# A nanobody against a helical surface of a Vibrio DUF3718 protein

The surface this nanobody covers, on a DUF3718 domain-containing protein from Vibrio, is built from helices. It is rich in isoleucine and other nonpolar residues, with serines and charged side chains among them. All structures and binding effects described here are computed, and none has been measured.

Target sequence: MGKIIISLLFLTNLSHANEMVNEYKKLSSDFIVEYIKGSDNAKEIALKQLDVDPSDSAALLRLSISLDDKQCKNIKNYYLELGSENEIQDISRAIIQRRCHFK

Starting nanobody: EVQLVESGGGLVQAGGSLRLSCAASGFTFGIPLMTWYRQAPGKEREWVAAIDNDDDTVYADSVKGRFTISRDNSKNTVYLQMNSLKPEDTAVYYCNVLNFDLKRGSQQYWGQGTQVTVSS

Residues are numbered sequentially along each chain, without an antibody numbering scheme. At the outset, the binder's Leu33, Trp47, Val58 and Leu98 cover the target helix bearing Ile32, Val33, Tyr35 and Ile36. Its Ile31, Phe100 and Leu102 meet a patch that includes target Ile65, Ile88, Ile91 and Ile95, while three CDR2 aspartates pair with target Arg62. Every replacement is in the binder, and each design is built on and compared with the best design so far.

1. Predicted affinity following L33S and G105S turns out much lower. Leu33 in CDR1 had rested on target Ile32 and Tyr35, and Gly105 in CDR3 had grazed target Arg98. The variant has no reliable placement. Losing leucine's nonpolar surface may be costly, but the two replacements cannot be judged separately.

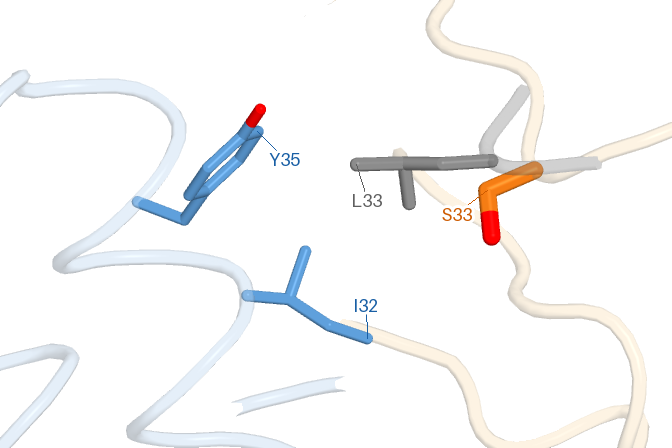
L33S overlaid on the earlier pose near target Ile32 and Tyr35, with the old side chain gray, the new one orange and target residues blue. Only one of the repeated predictions is pictured each time, with dashes for its possible hydrogen bonds; only those that persist from model to model count as bonds in the text.

2. A change is made to the binder: G105D. The predicted outcome is a steep decline. An aspartate beside target Arg98 looks complementary, yet no convincing complex forms. The contacts offer no explanation, though this loop may depend on glycine's flexibility in the starting design.

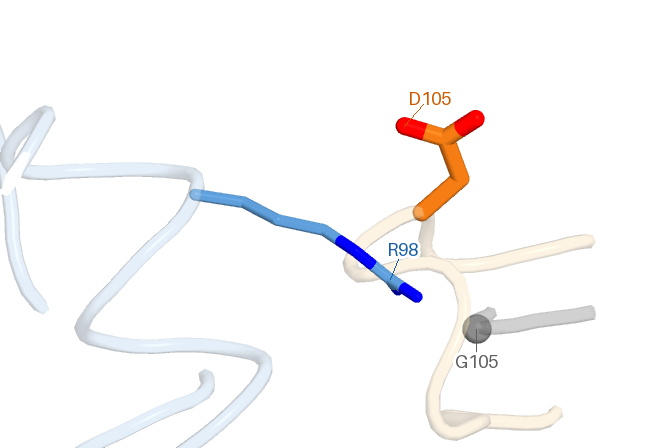
G105D overlaid on the earlier pose near target Arg98.

3. For A50K with V58F, the modelled effect is strongly unfavorable, and the binder finds no settled position. In CDR2, Ala50 had lain just within reach of target Ile32 and Ile36, and Val58 against target Ser29, Ile32 and Val33. Both new side chains could crowd this helix, and lysine also brings charge to a nonpolar patch.

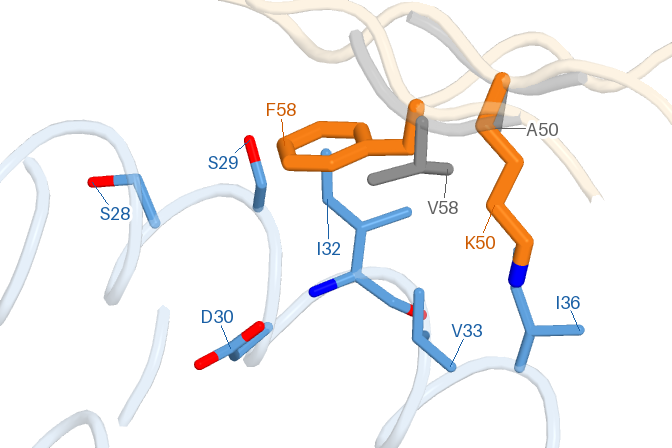
V58F and A50K overlaid on the earlier pose near target Ser29, Ile32, Val33 and Ile36.

4. With L33Y and V58I, expected affinity turns out far lower. Both original residues had touched target Ile32, and both grow larger. The resulting pose is uncertain, perhaps for lack of room, although either replacement could be responsible.

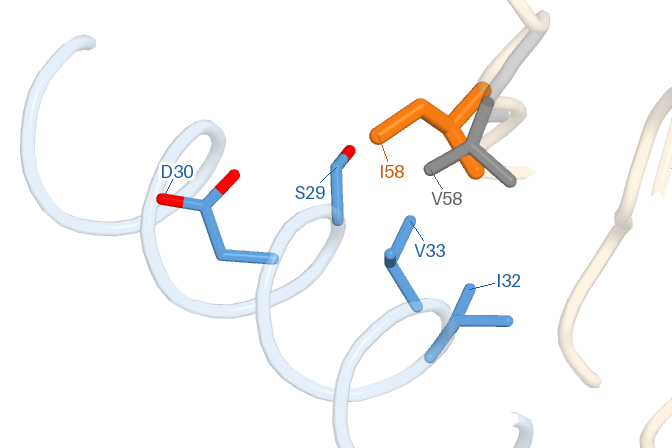
V58I beside target Ser29, Ile32 and Val33.

5. The next replacement is D56I, and the computed outcome is an improvement. This CDR2 position gives up its salt bridge to target Arg62 and instead lies against target Ser28, Ser29 and Ile32, while binder Leu33 loses touch with Ile32. Covering the helix with a compact nonpolar group seems worth more than one of several ion pairs to the same arginine. D56I is carried forward.

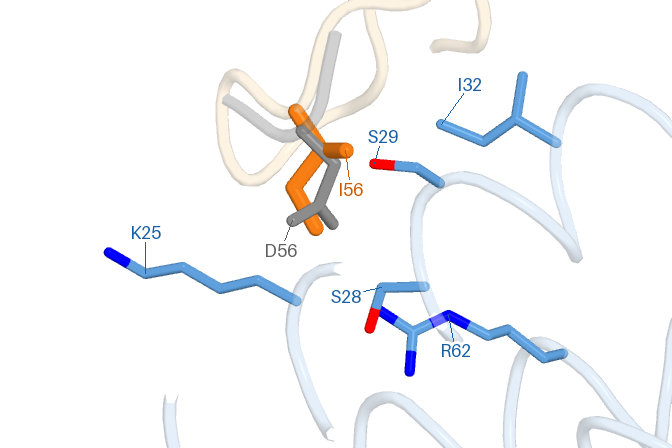
D56I with target Ser28, Ser29, Ile32 and Arg62.

6. I56F together with D101N is predicted to be highly unfavorable. The binder adopts another orientation: residue 56 leaves target Ser28, Ser29 and Ile32 for Ile95, Arg98 and Arg99, and CDR3 residue 101 brushes target Ile32 instead of Ile91. The ring may fit the original site poorly, but the simultaneous loss of charge clouds the cause.

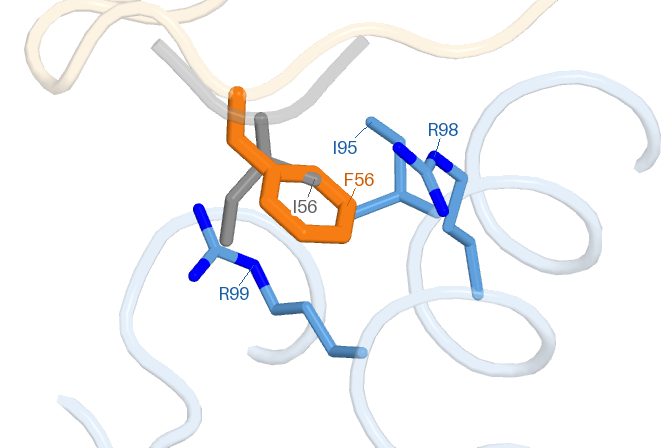
I56F near target Ile95, Arg98 and Arg99, with the old binder overlaid on the new pose.

7. Modelled affinity following I56M turns out much lower. The binder again docks differently, with methionine against target Arg98 and Arg99. Since both side chains are nonpolar, the result suggests that isoleucine's short, branched shape matters beside target Ile32.

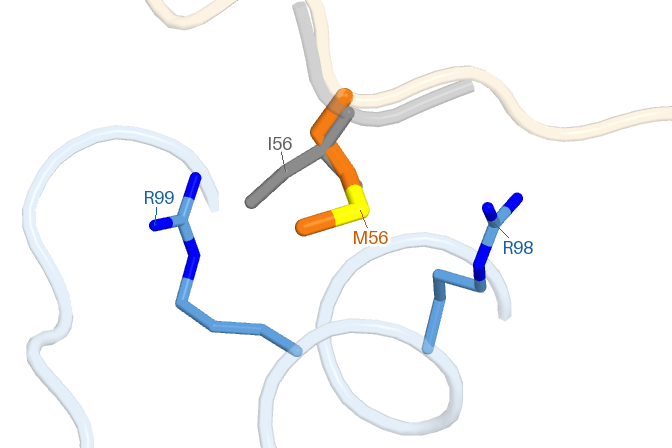
I56M near target Arg98 and Arg99, with the old binder overlaid on the new pose.

8. CDR3 receives L102F, and the predicted outcome is a large decline. Leucine had sat on target Asp90 and Ile91, whereas phenylalanine meets target Val33 and Ile36 in a shifted complex. Binder Ile31 also loses its hold on target Leu61, Ile88 and Ile91. The ring is probably too bulky for the original arrangement.

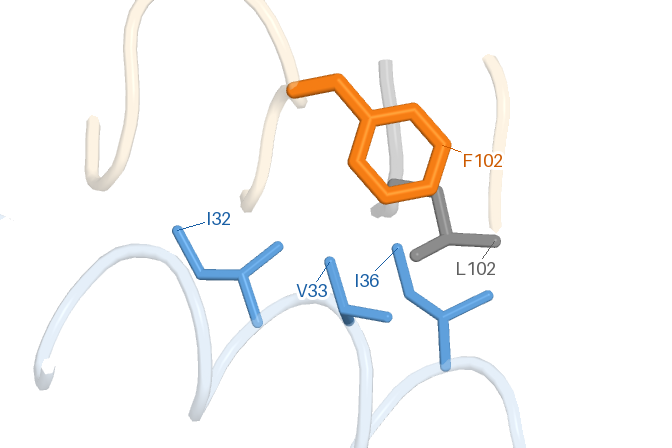
L102F near target Val33 and Ile36, with the old binder overlaid on the new pose.

9. V58F on its own is sharply unfavorable in the model, leaving no dependable pose. The space valine fills against target Ser29, Ile32 and Val33 appears too tight for a ring, which could also account for design 3.

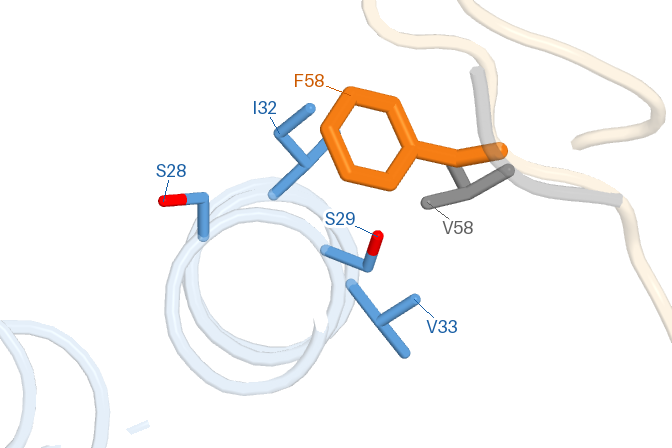
V58F overlaid on the earlier pose near target Ser29, Ile32 and Val33.

10. Predicted affinity following T35L and S106Q turns out essentially unchanged. Leu35 in CDR1 makes fuller contact with target Ile36 than threonine did. Gln106, replacing a serine with no stable partner, hydrogen-bonds to target Tyr35 and Arg99, and the backbone of binder Lys103 bonds to target Arg98. Binder Trp47 loses target Val33, however, which may offset these gains. Neither replacement is kept.

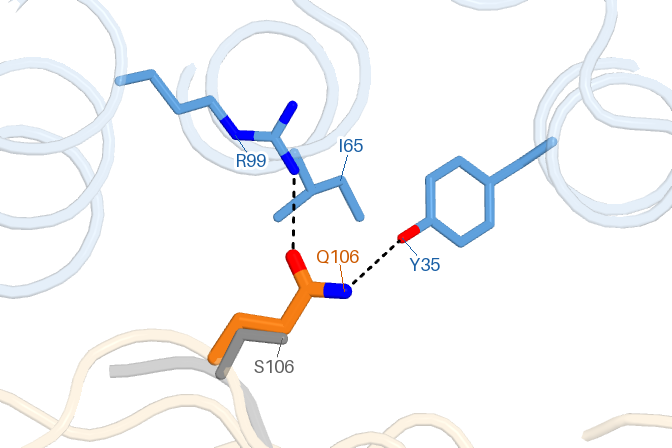
S106Q with target Tyr35 and Arg99.

11. Two changes are made to CDR3: L98Y and G105F. The expected outcome is no real change. Binder Tyr98 lies on target Tyr35 as leucine did, and Phe105 adds contact with target Ala94 and Arg98. There seems to be room for both rings, but the pair earns nothing and is set aside.

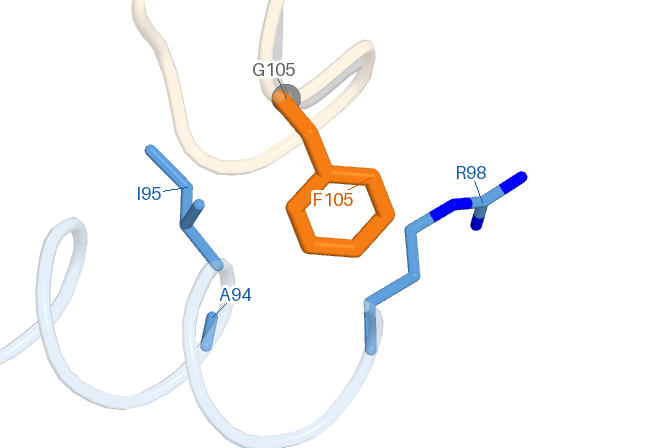
G105F with target Ala94, Ile95 and Arg98.

12. N53F with K103H is computed to be favorable. Asn53 in CDR2 had no lasting contact, whereas phenylalanine settles on target Ala58, Leu61 and Ile88, and binder Ile31 relinquishes Leu61. Residue 103 stays unengaged before and after. Covering this nonpolar patch is the likelier source of the gain, though N53F is not tested alone. Both replacements are carried forward.

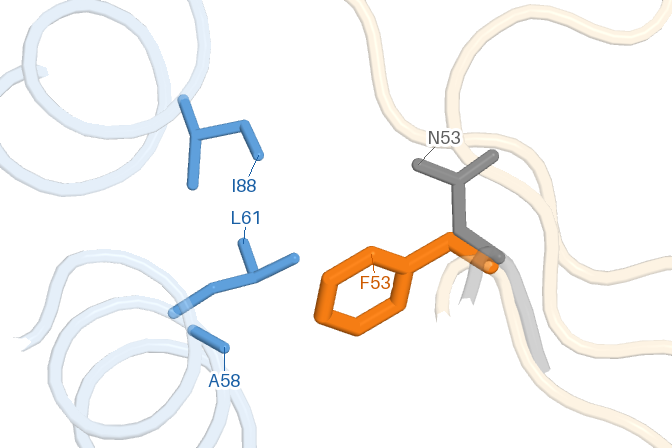
N53F with target Ala58, Leu61 and Ile88.

13. After I56A and L102V, predicted affinity turns out far lower, with no well-defined complex. The replacements trim side chains that had covered two separate areas, around target Ile32 and Ile91. Lost packing is a plausible cause, but the share of each is unknown.

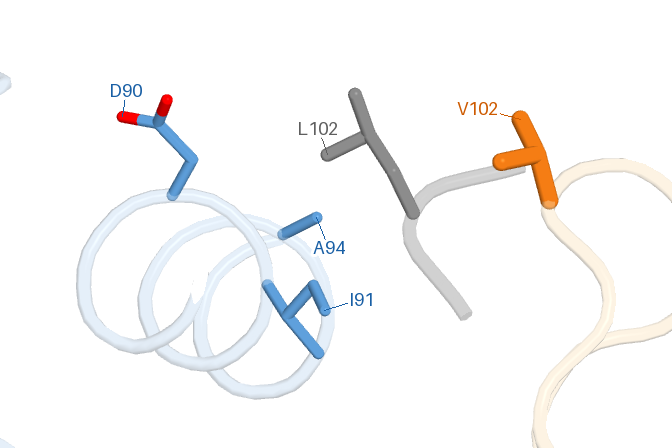
L102V overlaid on the earlier pose near target Asp90, Ile91 and Ala94.

14. The binder receives V58S, and the modelled outcome is little change. Serine keeps contact with target Ile32, gives up Val33, and hydrogen-bonds to target Ser29, including its backbone. The backbone of binder Thr57 also bonds to Ser29. These polar contacts apparently balance the lost packing, and valine stays.

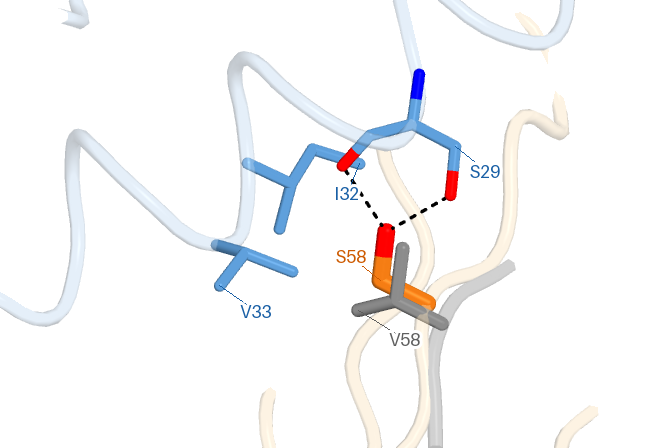
V58S with target Ser29, Ile32 and Val33.

15. T35V with R104Q has no appreciable predicted effect. Valine sits more fully on target Ile36 than threonine did, while CDR3 residue 104 loses its faint contact with target Arg98. As in design 10, extra contact with Ile36 comes without a net gain, and the pair is not retained.

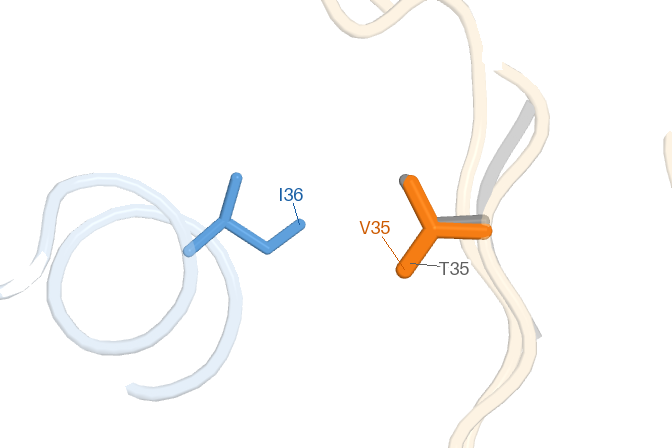
T35V beside target Ile36.

16. Computed affinity following D52N and V58R turns out much lower. Binder Arg58 keeps contact with target Ile32 and Val33, hydrogen-bonds to Ser29 and pairs with Asp30, and binder Ile31 regains target Leu61. Asn52, however, loses aspartate's salt bridge to target Arg62 and only skims Ile32. That loss or arginine's bulk may outweigh the new bonds.

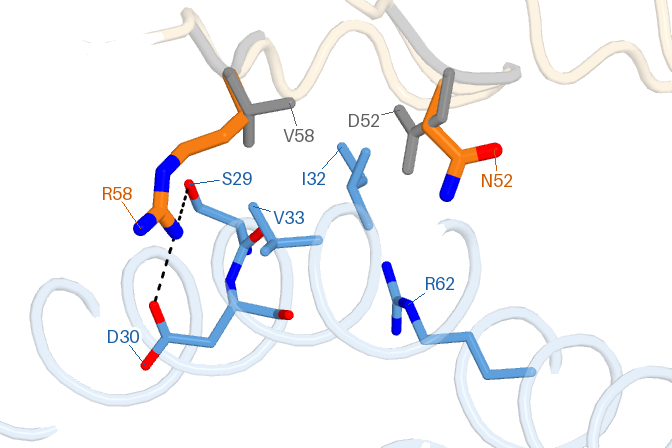
V58R and D52N with target Ser29, Asp30, Ile32, Val33 and Arg62.

17. The replacements are I56T and L102S, and the predicted outcome is about the same binding. Thr56 still covers target Ser28, Ser29 and Ile32, Ser102 still meets target Asp90 and Ile91, and binder Ile31 recovers target Leu61. Threonine branches as isoleucine does, which supports a role for shape at 56. The tolerance of serine suggests that 102 need not be large or nonpolar. Neither is adopted.

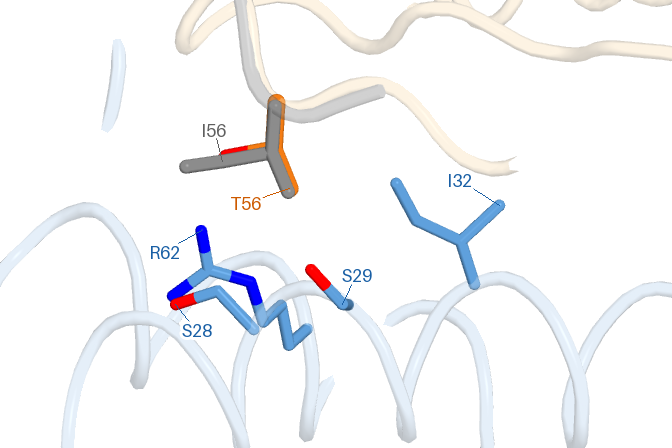
I56T with target Ser28, Ser29, Ile32 and Arg62.

18. V58A with G105D is favorable in the prediction. Binder Ala58 keeps only target Ile32 of valine's partners, but binder Thr57 gains a backbone hydrogen bond to target Ser29, Ile56 reaches target Lys25, and Ile31 regains target Leu61. The smaller side chain may let CDR2 sit closer. Asp105 forms a salt bridge with target Arg98, which glycine had only grazed. G105D fared badly in design 2, so its effect evidently depends on the surrounding sequence. Both replacements are kept, and neither can take sole credit.

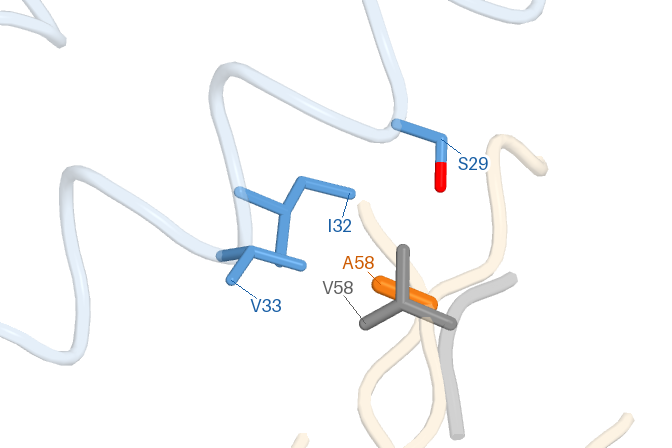
V58A with target Ser29, Ile32 and Val33.

19. Expected affinity following D52R and L102N turns out far lower, and no trustworthy pose emerges. Asp52 had rested on target Ile32, and Leu102 had covered target Asp90 and Ile91 while bonding through its backbone to Arg98. A long, positive side chain near target Arg62 may be repelled or crowded, though asparagine could also contribute.

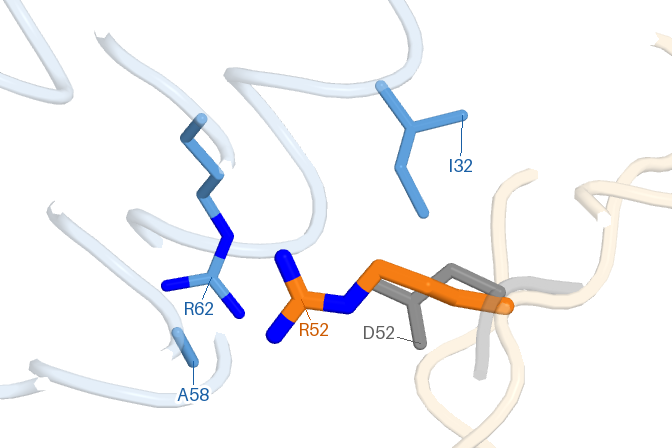
D52R overlaid on the earlier pose near target Ile32, Ala58 and Arg62.

The best design overall is design 18, carrying N53F, D56I, V58A, K103H and G105D. It is predicted to bind far better than the starting nanobody, with a confidently modelled interface.

Final sequence: EVQLVESGGGLVQAGGSLRLSCAASGFTFGIPLMTWYRQAPGKEREWVAAIDFDDITAYADSVKGRFTISRDNSKNTVYLQMNSLKPEDTAVYYCNVLNFDLHRDSQQYWGQGTQVTVSS

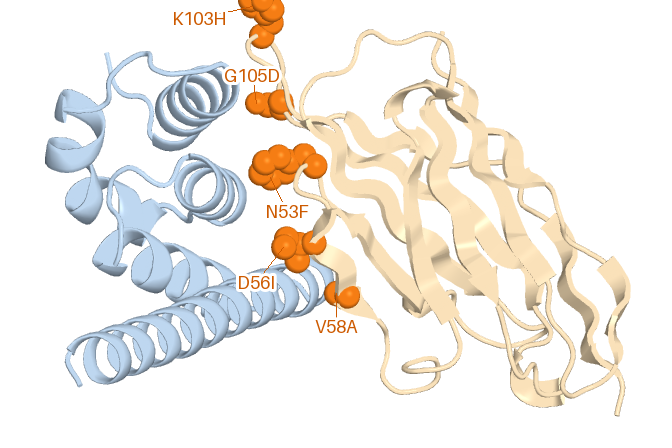
The final complex, with the target pale blue, the binder pale orange and side chains that differ from the start as orange spheres.

The predictions favor closely fitted nonpolar coverage of this target. On the helix around target Ile32, they favor a compact, branched residue at binder position 56 and a small one at 58, with binder Leu33 and Leu98 on target Tyr35 and framework Trp47 on target Val33 and Ile36. Across the neighboring surface, binder Phe53 and Ile31 share target Leu61 and Ile88, Phe100 covers target Ile65 and Ile95, and Leu102 lies on target Ile91. Target Arg98 takes a salt bridge from binder Asp105, favored here in combination with binder Ala58, and hydrogen bonds from the CDR3 backbone.

The predictions disfavor phenylalanine at binder positions 58 and 102 and methionine at 56. Leu33 and Asp52 are best retained, although the evidence comes only from paired replacements. Added contacts do not by themselves raise predicted affinity, and the largest losses usually accompany a displaced or uncertain pose.